# A minibinder against a cytochrome c domain-containing protein

The surface that the binder covered on its target, a cytochrome c domain-containing protein, consisted of a short helical stretch and the loops beside it. The loops presented proline, leucine and methionine side chains, interspersed with backbone groups available for hydrogen bonding. All structures and effects on binding described here were a computational model's plausible estimates, and none was measured.

Target sequence: MTKWLLAAGVMMPLYSAQATQDPEAVYNRVCGACHSGQLPMAPKKGDQEAWTPRLAKGMETLVQHVTQGFKAMPPRGLCMDCSAEDYQAIILWMSE

Starting binder, 83 residues: ESFVAAFRRRLARIARELSADSMLEFLRVLGEELRRQARATREELRSGRLSGAAAARRRRQLETMEEVLRDIARAYRRVRAAQ

Folding the sequences together gives this model.
């Protein structure tokens, strides 16, 4: 009875792929130097008034902007190990 | 196009948009942040936790950080000298 279940149910998941980073951890490590209010041109974490018109551009556009650099924001926001998925999570986190 | 080339182009654009005082503060904040990242990357590489392609990738990222830091320092000196 159980022999088929052992053959069918044994699956070794591959955990070597990196998951999306914790957005608060990345913010504290990289983004907060500019996005905590020190540089007025950088929208501050939690400033919904500043983030609302930016979010209206669309998440794909915002991720593209952070990746290539935009106005005063340098390419990749200086996060050398961030993926596009990381940027999306961080943008959502900062805009709340 | 390389990250360093893109960074240099962006830095030139930012320099046209900020006052000298704002540019110095921007470069200081940028440099402090990138130095912190470079230190953390060196520690990660020293730890022995990375191997093969992952270690090679982080080493290349560190080299990029160091080159960008040189560009930041050069830009900072240039703005200081123009004051």
């Amino acid at each position: 009875m159980t022999k088929w279940l052992l053959a069918a149910g044994v699956m070794m998941p591959l955990y070597s792929a990196q998951a999306t980073q914790d957005p608060e951890a990345v913010y504290n490590r990289v983004c907060g130097a500019c996005h905590s209010g020190q540089l007025p041109m950088a929208p501050k974490k939690g400033d919904q008034e500043a983030w609302t018109p930016r979010l209206a551009k669309g998440m794909e556009t915002l991720v593209q902007h952070v990746t290539q650099g935009f106005k005063a924001m340098p390419p990749r926001g200086l996060c050398m190990d961030c993926s596009a998925e990381d940027y999306q999570a961080i943008i959502l986190w900062m805009s709340e | 196009e390389s990250f360093v080339a893109a960074f240099r182009r962006r830095l030139a654009r930012i320099a046209r948009e900020l006052s000298a005082d704002s540019m110095l503060e921007f470069l200081r904040v940028l440099g402090e942040e990138l130095r912190r990242q470079a230190r953390a990357t060196r520690e990660e590489l020293r730890s022995g936790r990375l191997s093969g392609a992952a270690a090679a990738r982080r080493r290349r990222q560190l080299e990029t950080m160091e080159e960008v830091l040189r560009d930041i320092a050069r830009a900072y000196r240039r703005v200081r000298a123009a004051q």

The binder's first helix lay along the target loop that includes G69 through R76. Its second helix met the target's helical V30 and A33 as well as target L78, and its third reached target M80. Each mutant was made from, and compared with, the baseline, meaning the best design up to that point.

1. E17->K reversed the charge of a first-helix glutamate that only grazed target K71. The mutation was predicted to be harmless but no improvement, and the starting design remained the baseline. The lysine found no steady partner, suggesting that this position lay too far toward the rim for its charge to matter.

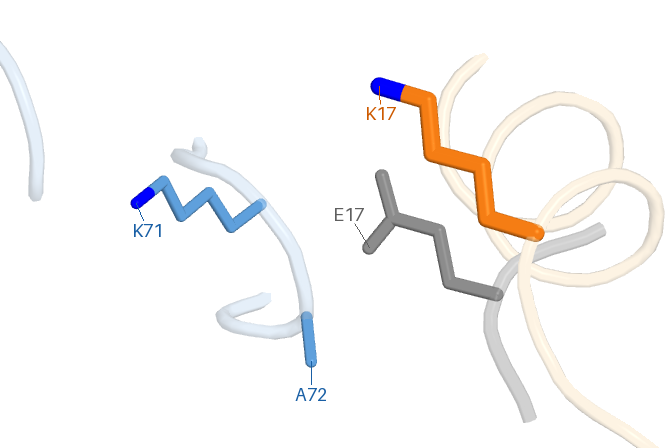
E17->K beside target K71 and A72, with the old side chain in gray, the new one in orange and target residues in blue. Dashes in these pictures mark polar contacts in a single prediction; the description keeps to bonds found in a majority of the models.

2. R10->K/L30->R altered two helices. In the first, R10 had hydrogen-bonded to the backbone of target G69 and K71 and rested against target G69, F70 and P75; in the second, L30 had touched target L78. The pair was predicted to weaken binding greatly, and the binder could not be placed reliably. Lysine has fewer hydrogen-bond donors than arginine, and a charge probably suited the target leucine poorly, but either mutation could have been responsible.

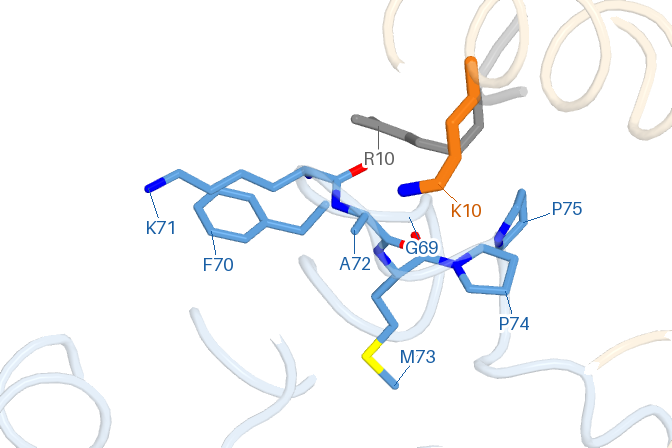
R10->K, superimposed on the earlier design's pose, with target G69 through P75.

3. F7->R/L34->Y replaced a first-helix phenylalanine that lay against target P74 and a second-helix leucine that brushed target M80. The modelled interaction got much weaker. No dependable arrangement of the complex emerged, so the cause remained uncertain: a charge facing proline and crowding by the larger tyrosine were both plausible.

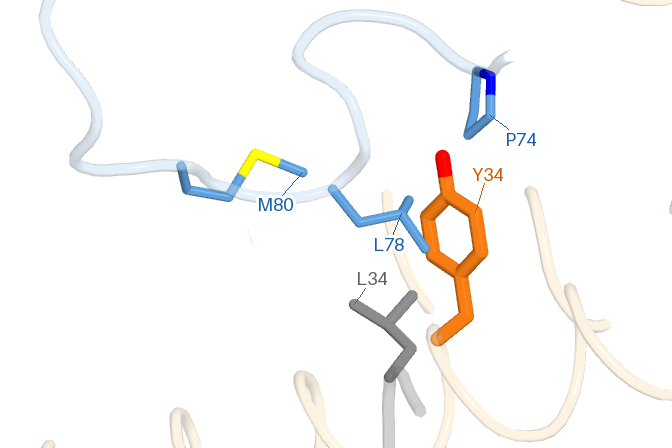
L34->Y with target P74, L78 and M80.

4. F3->Y added a hydroxyl to a ring near the start of the first helix, which sat against target P75, R76 and M80. This was predicted to strengthen binding greatly, and the mutant became the baseline. Tyrosine kept those contacts and formed a hydrogen bond to the backbone of target P75. The gain probably came from satisfying a backbone polar group without giving up the ring's packing.

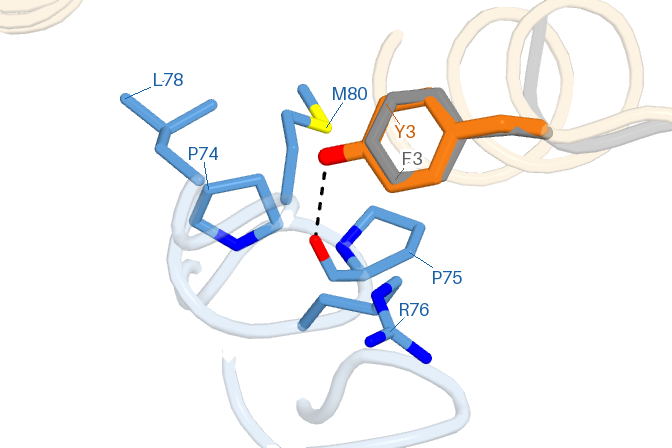
F3->Y with target P75, R76 and M80.

5. E25->L/F26->V changed neighbours in the second helix, where E25 had scarcely reached target L39 and F26 had contacted target A72. Together they were predicted to be helpful, and both were carried forward. L25 now settled against target L39, and V26 against target L39, M41 and A72. Elsewhere, binder E33 traded target V30 for target L78, while binder L18 and V29 lost target M41 and A33, respectively. Aliphatic side chains seemed to suit the greasy leucine and methionine patch, though neither mutation was tested alone.

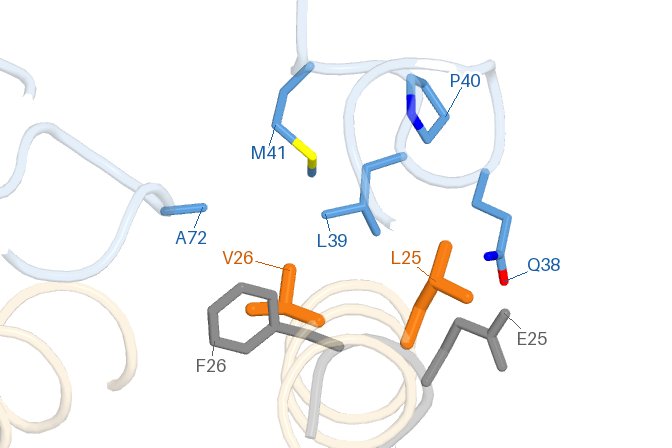
E25->L/F26->V with target L39, M41 and A72.

6. Y3->F/F7->I removed the hydroxyl that bonded to target P75 and replaced the ring on target P74 with a branched side chain. The modelled interaction got weaker. F3 retained its packing without the hydrogen bond, while I7 touched target P75 instead of P74, and binder A6 also met target P75. Undoing the gain of mutant 4 probably contributed, leaving the isoleucine's share unclear.

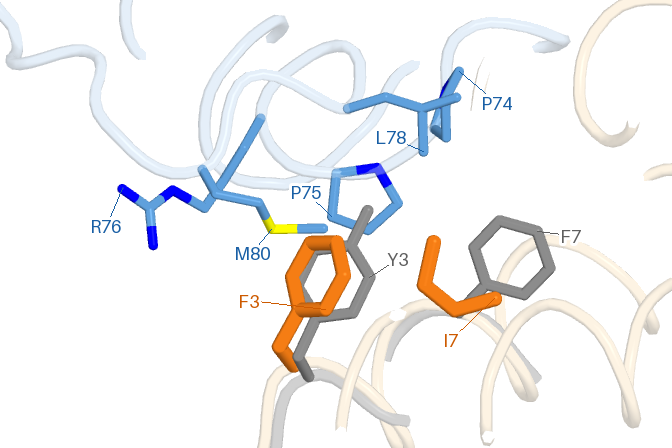
Y3->F/F7->I with target P74, P75, R76 and M80.

7. Y3->V/L30->V shortened both the tyrosine that engaged target P75, R76 and M80 and the leucine that, in this baseline, touched target P74. The combination was predicted to be harmful. Binder V30 reached target P74 and L78, and binder A6 met target P75, but V3 only skimmed that proline. Valine was probably too small to replace the ring, and its side chain could offer no hydrogen bond.

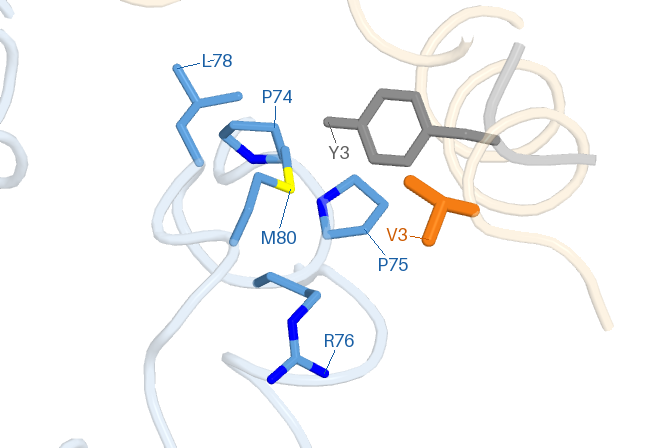
Y3->V with target P75, R76 and M80.

8. Y3->S/L34->T put small polar residues in place of the same tyrosine and of a leucine in marginal contact with target L78. The mutations were predicted to weaken binding severely, and the resulting complex was too uncertain for its contacts to be read. Serine presumably could not carry its hydroxyl as far as tyrosine did, although the threonine may also have cost something.

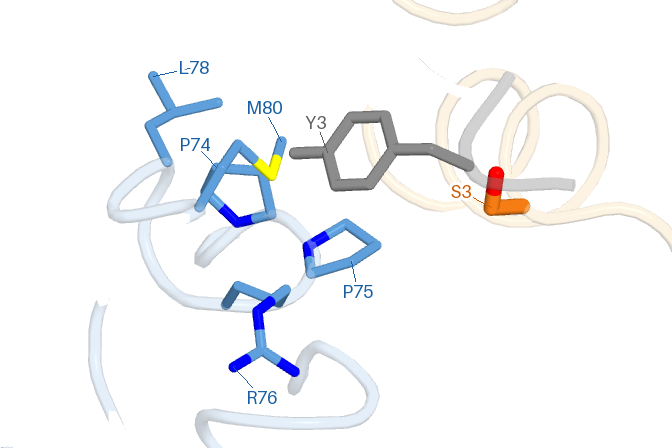
Y3->S with target P75, R76 and M80.

9. R10->Q/R28->H replaced two arginines. R10 had bonded to the backbone of target G69 and K71 and touched target F70 and P75, whereas R28, in the second helix, had no stable target partner. The modelled interaction got weaker. Q10 kept the bond to target K71 and lay against target G69 and F70, but lost the G69 bond and the P75 contact. The shorter reach at position 10 was the likelier cause, since H28 also stayed clear of the target.

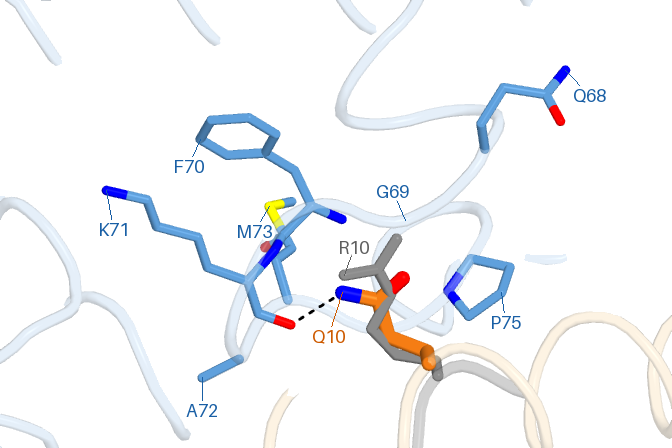
R10->Q with target G69, F70, K71 and P75.

10. E33->N/Q61->L changed a second-helix glutamate lying on target A33 and L78 and a third-helix glutamine at the fringe of target M80. Predicted binding stayed about the same, and neither mutation was kept. N33 added a hydrogen bond to the backbone of target V30, L61 pressed against target M80, and binder A6, R10 and Q37 gained contacts too. The fuller set of contacts did not explain the unchanged result.

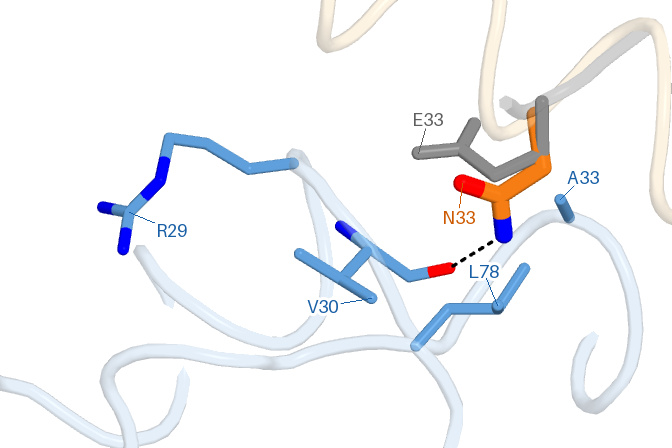
E33->N with target R29, V30, A33 and L78.

11. F7->L exchanged the ring on target P74 for an aliphatic side chain. On its own, this was predicted to weaken binding. Like the earlier isoleucine, leucine touched target P75 rather than P74. Hydrophobicity alone was apparently insufficient here, perhaps because a flat aromatic face fits particularly well against a proline ring.

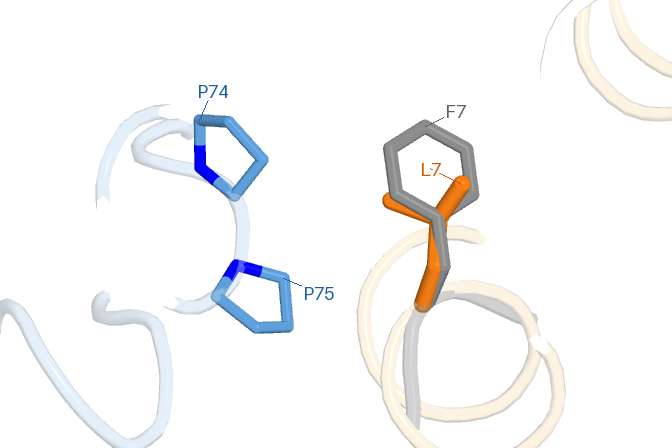
F7->L with target P74 and P75.

12. R10->Y/L30->M replaced the arginine bonded to the backbone of target G69 and K71, together with the leucine on target P74. The modelled interaction got stronger, and this mutant became the baseline. Y10 lay along target A72, M73, P74 and P75 and hydrogen-bonded to the A72 backbone, while M30 spanned target P74 and L78. Binder R13 took over bonding to the backbone of target K71, and binder V29 and E33 regained target A33 and V30, respectively. Binder I14 lost target K71 and A72, and binder V26 also left A72. Better coverage of the prolines probably outweighed those losses, with the credit belonging to the pair.

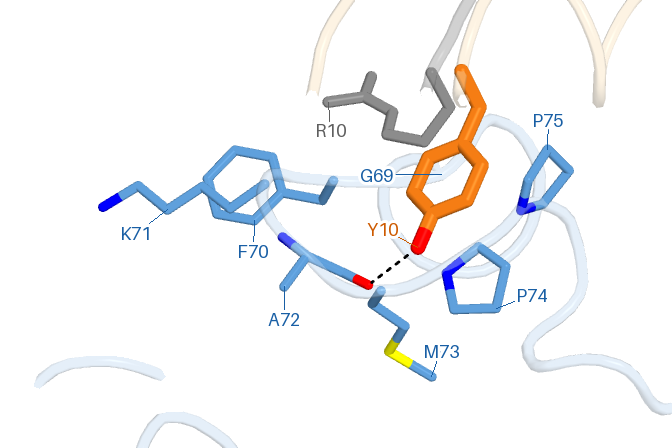
R10->Y with target G69 through P75.

13. V29->I slightly enlarged a second-helix residue that touched target A33, Q38 and L39. The mutation was predicted to be harmless, with no clear benefit, and was not retained. I29 contacted target A33 and Q38 but no longer L39, and binder V26 lost target M41. The site seemed able to absorb a small change in shape.

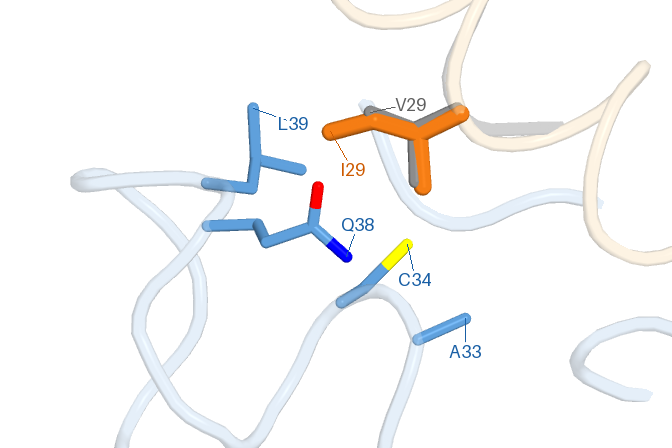
V29->I with target A33, Q38 and L39.

14. Y3->S/F7->L removed two first-helix rings, one engaging target P75, R76 and M80 and the other target P74. This was predicted to be very harmful. S3 had no lasting contact, L7 merely grazed target P75, and binder Q61 lost target M80, although binder A6 gained target P75. Leucine alone had done less damage in an earlier baseline, suggesting that the loss of the tyrosine added substantially to the cost.

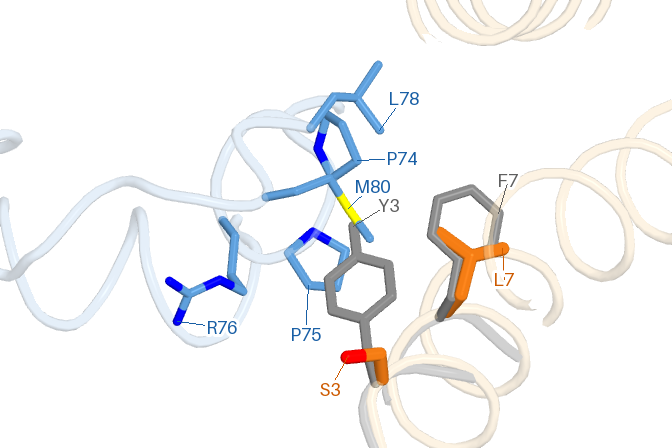
Y3->S/F7->L with target P74, P75, R76 and M80.

15. Y10->S/E33->Y took away the ring lying along target A72 through P75 and introduced one where glutamate had touched target V30, A33 and L78. The modelled interaction got far weaker. S10 reached only target P75, Y33 had the same partners as the glutamate, and binder Q37 lost its bond to the backbone of target L78. New contacts from binder A6, F7 and R13 did not compensate. Uncovering the loop was a likely cause, though the bulk at position 33 may have contributed.

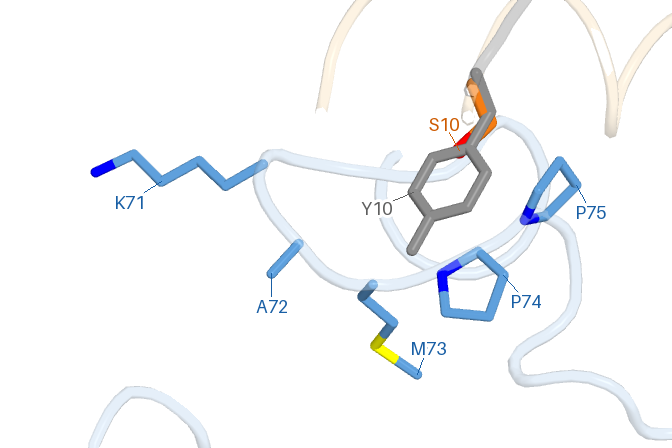
Y10->S with target K71 through P75.

16. F7->Y/V29->W added a hydroxyl to the ring on target P74 and greatly enlarged the residue facing target A33, Q38 and L39. The pair was predicted to weaken binding sharply. W29 kept the valine's partners, while Y7 shifted to target P75 and L78 and bonded to the P75 backbone. Binder Y3 lost both its bond and its packing with that proline, and the contacts of binder Y10 and R13 rearranged. Y7 may have displaced Y3 from its partner, but strain from the tryptophan could not be excluded.

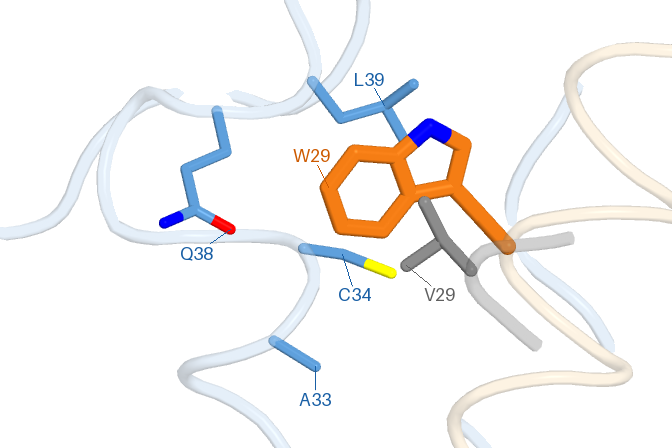
V29->W with target A33, C34, Q38 and L39.

17. R28->S trimmed an arginine that now made glancing contact with target Q38. The modelled interaction was essentially unchanged, and the baseline stood. Serine made no consistent contact, as might be expected of a position contributing little to the interface.

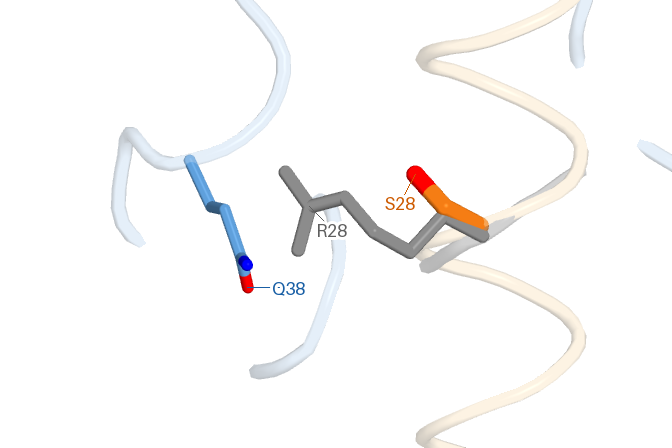
R28->S with target Q38.

18. F7->E put an acidic side chain in place of the ring on target P74. The mutation was predicted to be harmful. E7 only brushed target P75, which binder A6 now touched, while binder V26 and E33 lost target M41 and V30, respectively. A carboxylate, costly to strip of water, was probably a poor match for the nonpolar proline surface.

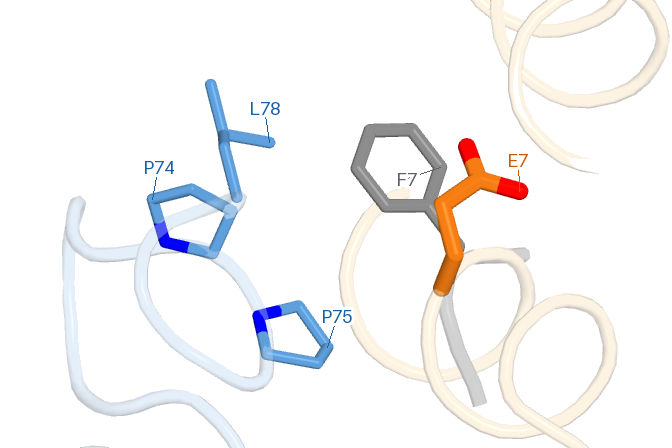
F7->E with target P74, P75 and L78.

19. F7->W/Y10->W enlarged the ring on target P74 and the ring that covered target A72 through P75. The mutations were predicted to weaken binding. W7 still touched target P74, and W10 extended to target G69 and bonded to the backbone of target K71 and M73 instead of A72. However, binder R13 lost its bond to target K71, and binder L34 lost target L78. One or both larger rings may have fitted at their neighbours' expense.

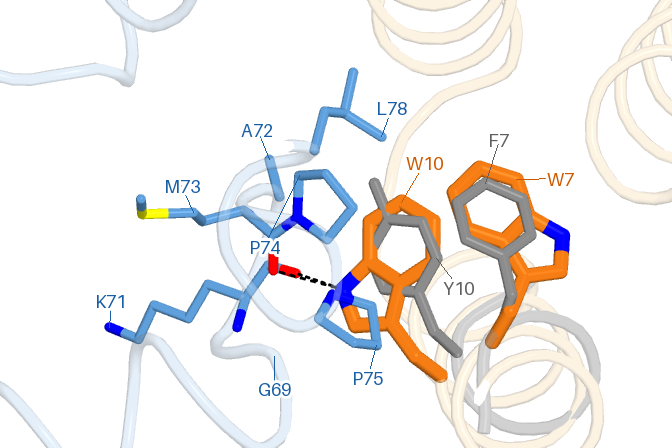
F7->W/Y10->W with target G69, K71, M73, P74 and L78.

The best design overall was mutant 12, which carried F3->Y/R10->Y/E25->L/F26->V/L30->M relative to the start. It was predicted to bind much more strongly than the starting design, and its interface was modelled with confidence.

Final sequence: ESYVAAFRRYLARIARELSADSMLLVLRVMGEELRRQARATREELRSGRLSGAAAARRRRQLETMEEVLRDIARAYRRVRAAQ

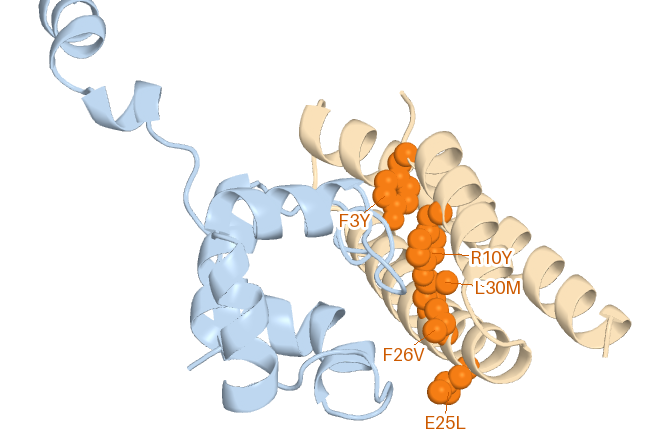
The whole final complex, with the target in pale blue, the binder in pale orange and side chains that differ from the start as orange spheres.

The predictions favored a row of aromatic residues on the binder's first helix, set against target P74 and P75 and the adjoining backbone. Position 3 did best with tyrosine, which combined ring packing with a hydrogen bond to target P75 and gave the clearest gain from a single mutation. Position 7 did best with phenylalanine on target P74. At position 10, tyrosine covered target A72 through P75 and was favored together with methionine at position 30, while binder R13 bonded to the backbone nearby.

On the second helix, the predictions favored leucine and valine as a pair at positions 25 and 26, over target L39 and M41. Binder V29, E33, L34 and Q37 completed that face, and binder Q61 and M65 covered target M80. The mutations tried at peripheral positions 17 and 28 offered no gain. The changes to avoid were small residues at positions 3 and 10 and aliphatic or charged residues at position 7. Paired mutations also cast suspicion on tyrosine at 7, tryptophan at 7, 10 or 29, lysine or glutamine at 10, arginine at 30, and tyrosine at 33 or 34. In the models, this target preferred rings sized to its prolines, with hydroxyls placed where they could reach its backbone without displacing a neighbour.